The target was the type II secretion system protein GspG C-terminal domain-containing protein from Planctomycetia.

Target sequence: MLLLLAVSPGCNKYDYVLAQTNNLRAISLACQLYHSSYGTYPEELIEPELAPFLGGDFTLLVDEWGNSVNYQVTEKGFVLSSPGPDGESGTDDDIHMTHPEPDQ

Starting nanobody, numbered sequentially: QVQLVESGGGLVRPGGSLRLSCAASGSISVIIRFGWYRQAPGKQRELVARITAKGRTDYADSVKGRFTISRDNAKNAVYLQMNSLKPEDTAVYYCNARVLGRDDVDYWGQGTQVTVSS

Predicted starting complex, target first:
Amino acid sequence: MLLLLAVSPGCNKYDYVLAQTNNLRAISLACQLYHSSYGTYPEELIEPELAPFLGGDFTLLVDEWGNSVNYQVTEKGFVLSSPGPDGESGTDDDIHMTHPEPDQ
Amino acid sequence: QVQLVESGGGLVRPGGSLRLSCAASGSISVIIRFGWYRQAPGKQRELVARITAKGRTDYADSVKGRFTISRDNAKNAVYLQMNSLKPEDTAVYYCNARVLGRDDVDYWGQGTQVTVSS
């Protein structure tokens, strides 16, 4: 579905950060459903076995700025990140999502 | 492996139009972005236009308003519509595709010659 730019007076900007956060949530759910089915998390997001949980849409794995989404399996789950507008991991504009969410 | 095949180059008079095509084949997960690059004799290869999987485009200043990049995800193909061609557009044009993988990989076509001359 093509997202329309969110428009209010004085702002002509599509909210790429919100859209990408929602994309990461969709990927996270897919990995959790994969885990429910296979007993492990996927080793990489491009596994054919993950595709059904992504709705067959590997374009979710490309961020709103045209970079690939980063994925790392951890001892307890996984971390997703999007490099954001500058295309560089580890910068201020990265978007991260950790599952399970860390304790306080 | 992914192979890229360009077509549509040729000789055209100034002010004319050409449409370049590039088709990707092979074992393709998703093409993160397509790009068209060009290289004139004695010059560095330069980006002409780029289009992401979600349709975001970028153009070199020298071609804005004259060239249009588009892609067909179902065919794994990218196109460059070149209008109002100038002698300065003469170059070998290369298709580039970055493909999602464990590590992302750039693939390049062999190039197609575009010559703009009287």

Every structure and effect described here was computed rather than measured.

The first candidate, I32→M, behaved as an improved binder in the predictions and became the baseline. The starting nanobody could not be placed reliably on the target, whereas M32, in CDR1, settled against the target's V62, G66, N67 and S68. Methionine is longer and more flexible than isoleucine, which probably let it follow the contour of this loop.

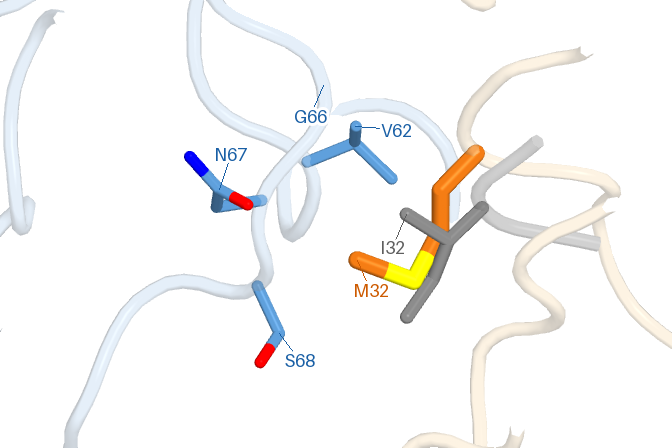
I32→M with the old side chain in gray, the new one in orange, and target residues V62, G66, N67 and S68 in blue. Each close-up shows one of several predicted models, with close polar atoms joined by dashes; the description keeps to bonds found in a majority of the models.

Against the target, the M32→F form was predicted to perform far worse than the baseline. The fit along target V62, N67 and S68 gave way to an uncertain binding position, suggesting that a rigid ring could not stand in for the flexible chain.

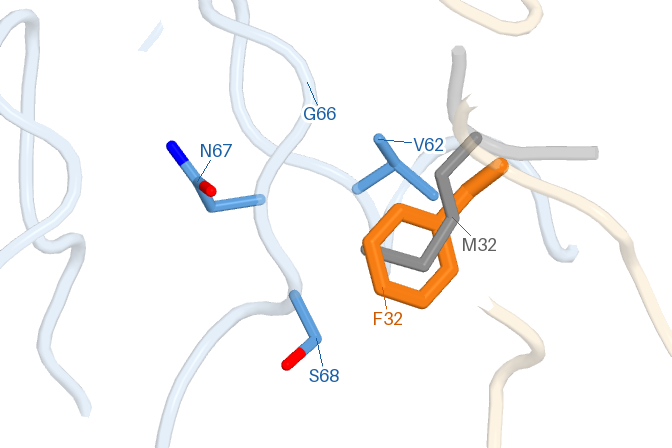
M32→F beside target V62, G66, N67 and S68.

If tested, V30→P was expected to come out behind the baseline. V30 in CDR1 had rested on target F58, and the proline version had no dependable placement. Proline may have bent the loop away from that hydrophobic contact.

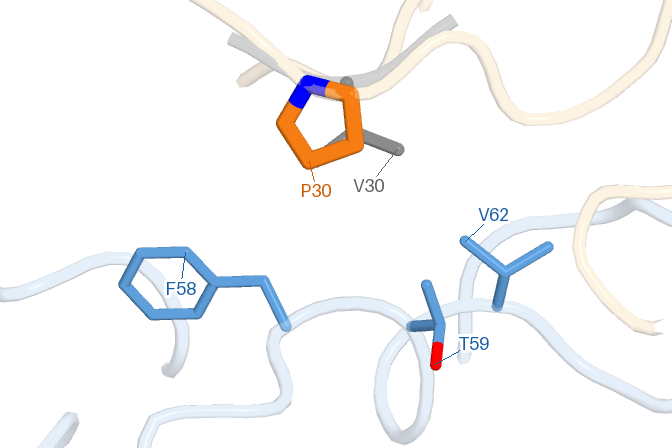
V30→P near target F58, T59 and V62.

Variant K54→N, in CDR2, was modelled as equivalent to the baseline and was not kept. Lysine had made a salt bridge with target E64 and a hydrogen bond to the backbone of V62. Asparagine hydrogen-bonded to E64 instead, apparently a fair exchange.

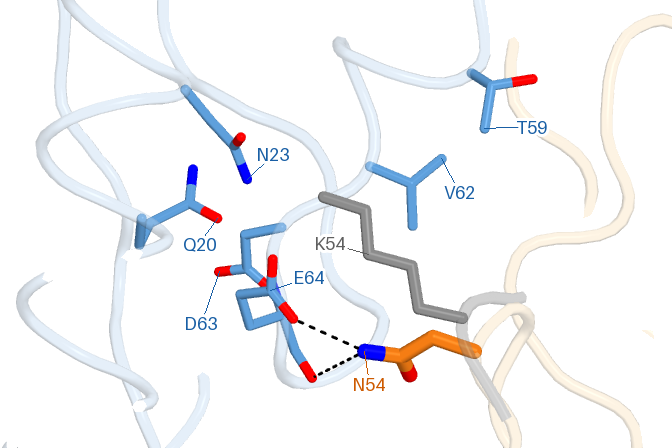
K54→N with target residues including V62, D63 and E64.

The A53→V form performed better than the baseline in the predictions and was carried forward. Alanine at this CDR2 position had made no consistent contact, while valine reached target T59 and V62. The added nonpolar packing seemingly outweighed the loss of binder R56's packing and salt bridge with target E64.

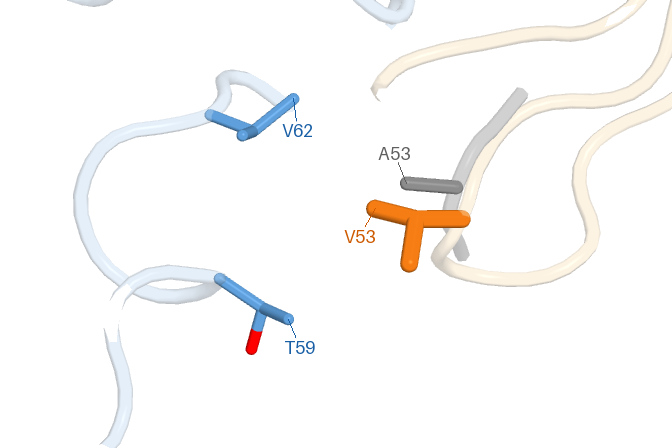
A53→V beside target T59 and V62.

D104→Q, in CDR3, was expected to finish level with the baseline. Glutamine kept aspartate's hydrogen bond to target S68, added one to its backbone and packed against it. Meanwhile, binder R33 traded a hydrogen bond to target N67 for one to the W65 backbone, plus contact with G66. The extra contacts brought no clear gain, and D104 stayed.

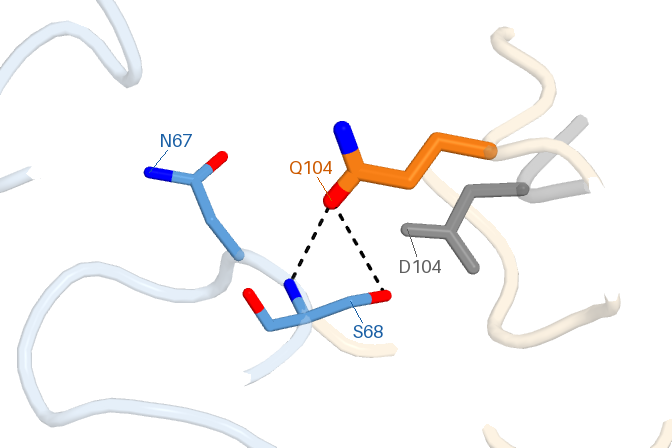
D104→Q beside target N67 and S68.

Candidate S29→I + R33→N + K54→A was computed to be an improved binder, and all three mutations entered the baseline. In CDR1, I29 packed against target I46 and F58, where serine had found no steady partner, and N33 hydrogen-bonded to the target's G66 backbone in place of arginine's bond to N67. A54 gave up lysine's contacts with target V62 and E64. Elsewhere, binder L100 gained contact with target I46, and binder T52 lost target W65. The new hydrophobic packing was a plausible source of the gain, but this candidate could not separate the three effects.

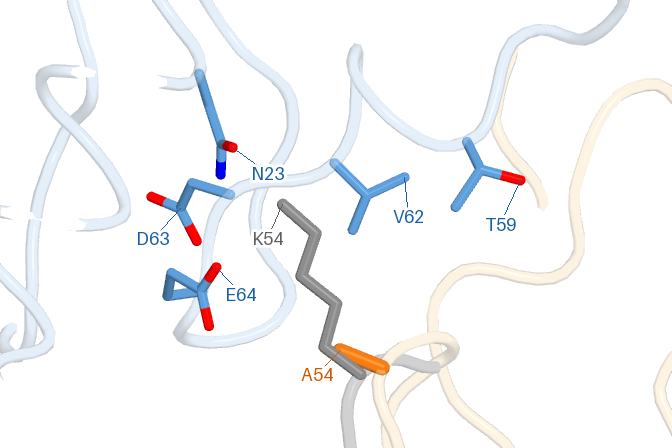
K54→A with target residues including T59, V62 and E64.

The T52→S + V53→R + D104→S form was predicted to perform far worse than the baseline. The original residues had respectively touched target G66, packed against T59 and V62, and hydrogen-bonded to S68. No reliable complex emerged after the change, and no single mutation could be blamed.

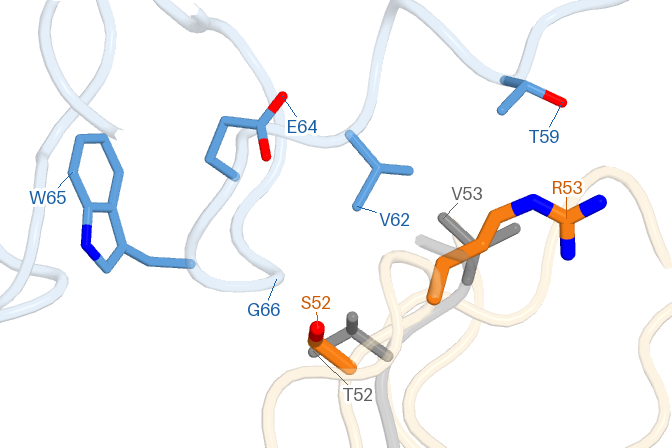
T52→S and V53→R near target T59, V62, E64, W65 and G66.

In a test, D104→L would be expected to fall far behind the baseline. Leucine is close to aspartate in size, but its side chain cannot hydrogen-bond to target S68, which may be why the nanobody no longer had a well-defined position.

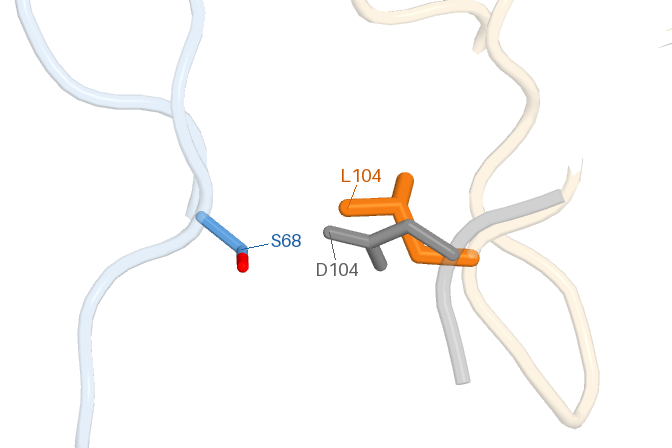
D104→L laid onto the earlier design's pose, beside target S68.

The reversion M32→I behaved as a compromised binder in the modelling. Isoleucine still touched target V62 and picked up G66, but lost N67 and S68. That supported the idea that methionine's reach along the loop mattered.

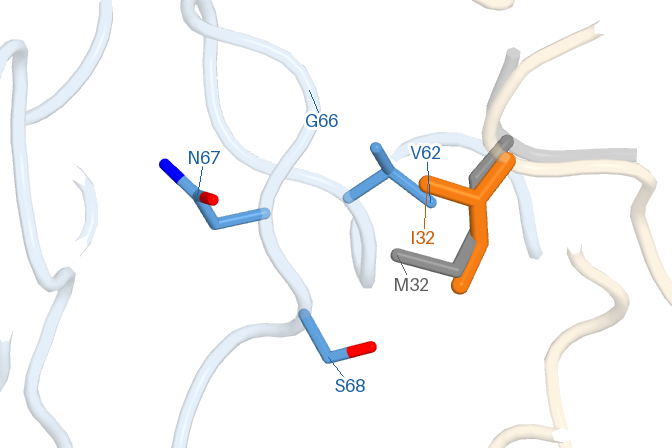
M32→I beside target V62, G66, N67 and S68.

Against the target, the D104→Y form had a far worse predicted performance than the baseline. Where aspartate had bonded to target S68, tyrosine left no trustworthy arrangement to inspect. Its hydroxyl sits at the end of a bulky ring, probably badly placed to supply the same bond.

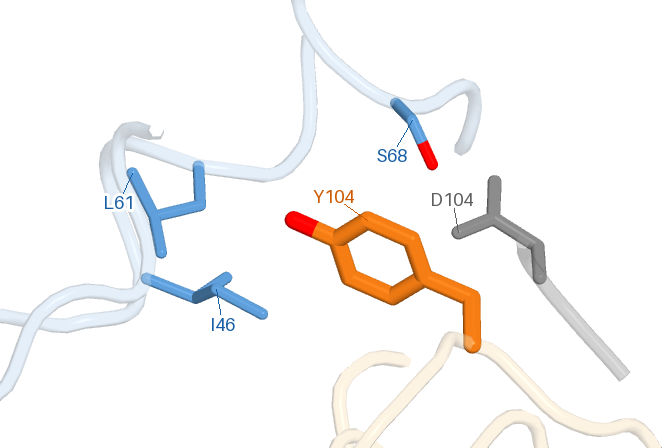
D104→Y near target I46, L61 and S68.

I29→V + R56→F + R102→P was expected to come out behind the baseline. V29 held on to target F58 but lost I46, and F56 lay against target Y16 and W65 as arginine had. In CDR3, P102 kept target I46 but lost the packing and salt bridge with E64. New contacts from binder N33 to target G66, and from binder T52 to target W65 and the E64 backbone, evidently did not compensate. Any of the three mutations could have contributed.

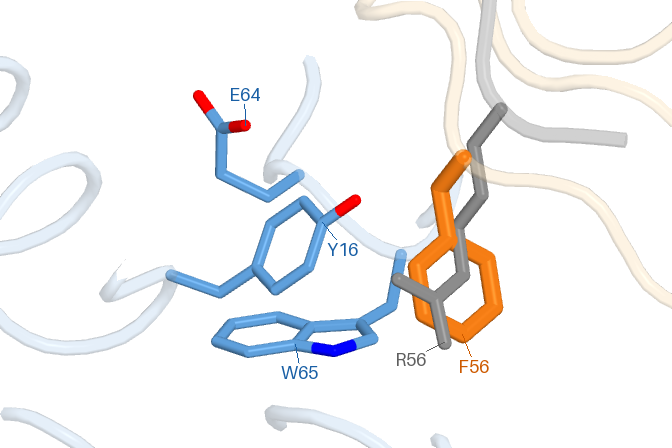
R56→F near target Y16, E64 and W65.

Variant R56→I was also modelled as a compromised binder. Both side chains at this CDR2 position packed against target Y16 and W65, and binder V30 even gained contact with target V62, so the contacts did not explain the decline.

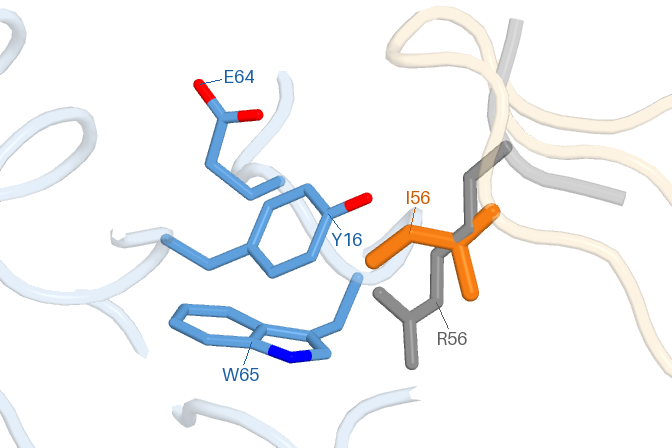
R56→I near target Y16, E64 and W65.

The A54→K form was predicted to outperform the baseline and replaced it. Alanine had made no lasting contact, whereas the restored lysine hydrogen-bonded to the backbones of target T59 and V62 and lay against E64. Its long chain probably helped by carrying an amino group to exposed carbonyls. Binder N33 also gained packing with target G66, while binder R102 lost packing with target E44 but kept the salt bridge. The earlier triple mutation had therefore probably succeeded despite removing this lysine.

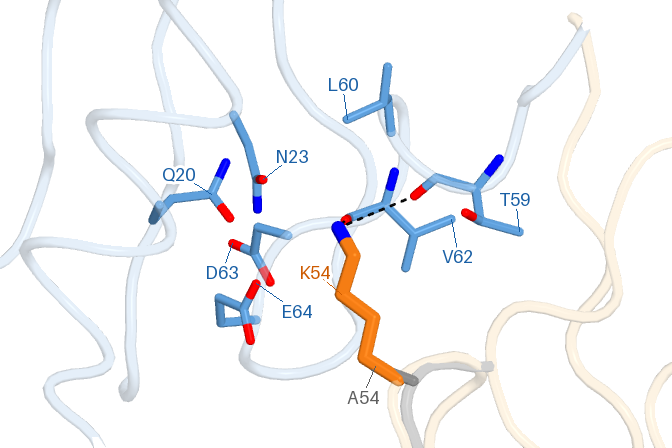
A54→K with target residues including T59, V62 and E64.

R102→K was expected to come out level with the baseline and was not adopted. Arginine's salt bridge with target E44 gave way to glancing contact with E44 and I46, and binder N33 lost its packing against target G66. That salt bridge apparently contributed little.

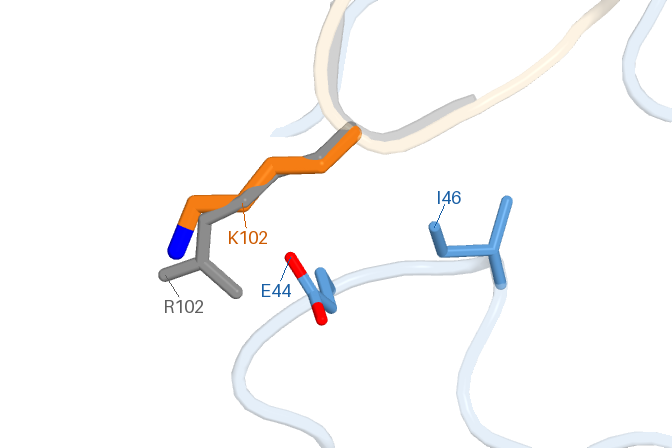
R102→K beside target E44 and I46.

Candidate R56→M behaved as the baseline's equal in the predictions, and arginine stayed. Both residues leaned on target W65. Given the earlier isoleucine result, a long, unbranched chain may have mattered more here than charge.

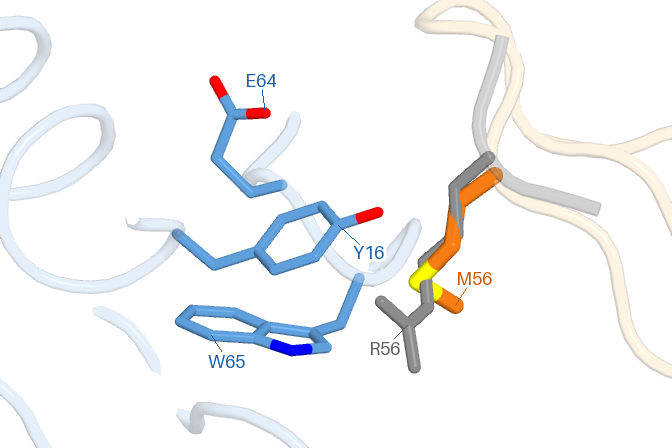
R56→M near target Y16, E64 and W65.

The V53→S form was computed to perform worse than the baseline. Serine kept contact with target T59 but lost V62. Like the original alanine, it probably offered too little nonpolar surface to cover both.

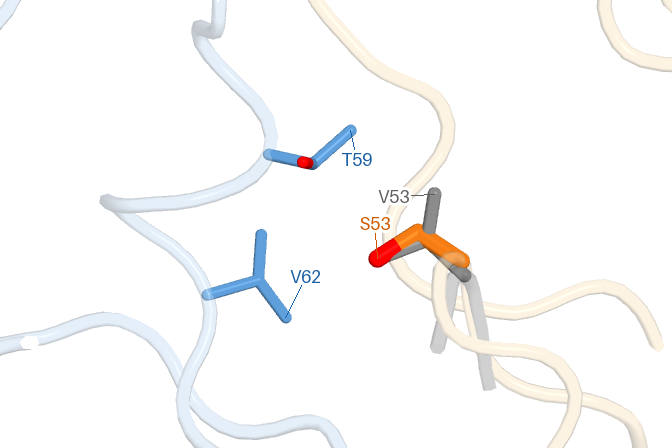
V53→S beside target T59 and V62.

If tested, G101→F in CDR3 was expected to trail the baseline. Phenylalanine only grazed target I46, as glycine had, and binder V30 lost contact with target T59. The ring gained no real packing and may have disturbed a loop shape that glycine allowed.

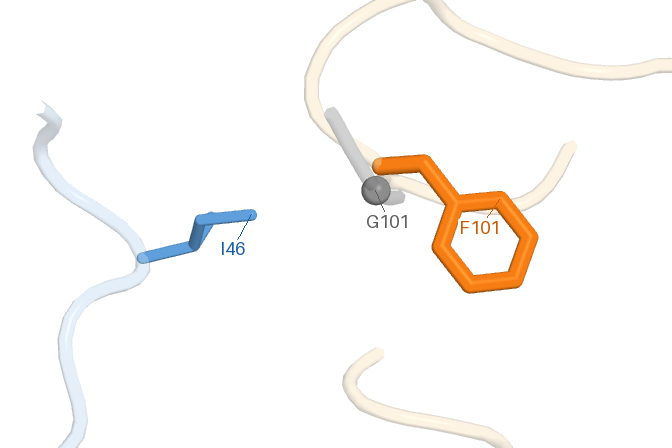
G101→F beside target I46.

The best design overall was the baseline reached with A54→K. It differed from the start by S29→I + I32→M + R33→N + A53→V and was predicted to be a far better binder, with a confidently modelled interface.

Final sequence: QVQLVESGGGLVRPGGSLRLSCAASGSIIVIMNFGWYRQAPGKQRELVARITVKGRTDYADSVKGRFTISRDNAKNAVYLQMNSLKPEDTAVYYCNARVLGRDDVDYWGQGTQVTVSS

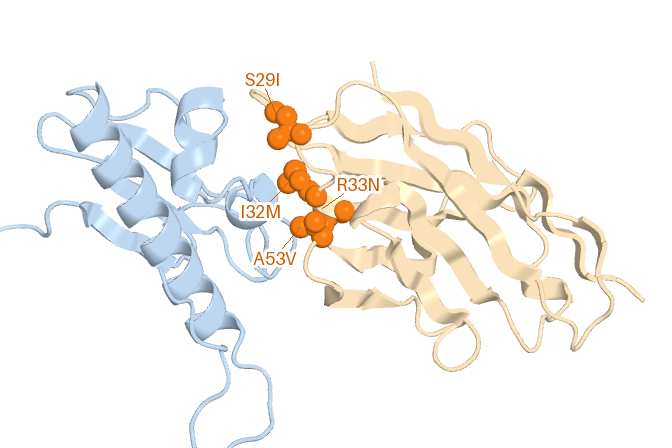
The final complex, with the target in pale blue, the binder in pale orange and side chains that differ from the start as orange spheres.

For this target, the predictions favored nonpolar packing around its I46, F58, T59 and V62, together with hydrogen bonds along its V62 to S68 loop. The best-supported binder choices were a flexible methionine at 32, a compact hydrophobic valine at 53, and a hydrogen-bond donor at 54, where lysine beat alanine and asparagine had earlier matched lysine. Position 104 favored a polar side chain able to reach target S68, either aspartate or glutamine. Binder I29 and N33 were supported only as a pair, and position 56 accepted long, unbranched arginine or methionine. Rounding out the interface were binder V30 on target F58 and T59, binder L100 on target I46 and L61, binder T52 on target G66, and a hydrogen bond from binder R50 to the target's W65 backbone.

Among single mutations, the predictions most strongly disfavored phenylalanine at 32 and leucine or tyrosine at 104. They also argued against proline at 30, isoleucine at 32 or 56, serine at 53 and phenylalanine at 101. Salt bridges to target E44 and E64 looked more dispensable than close packing and well-placed hydrogen bonds.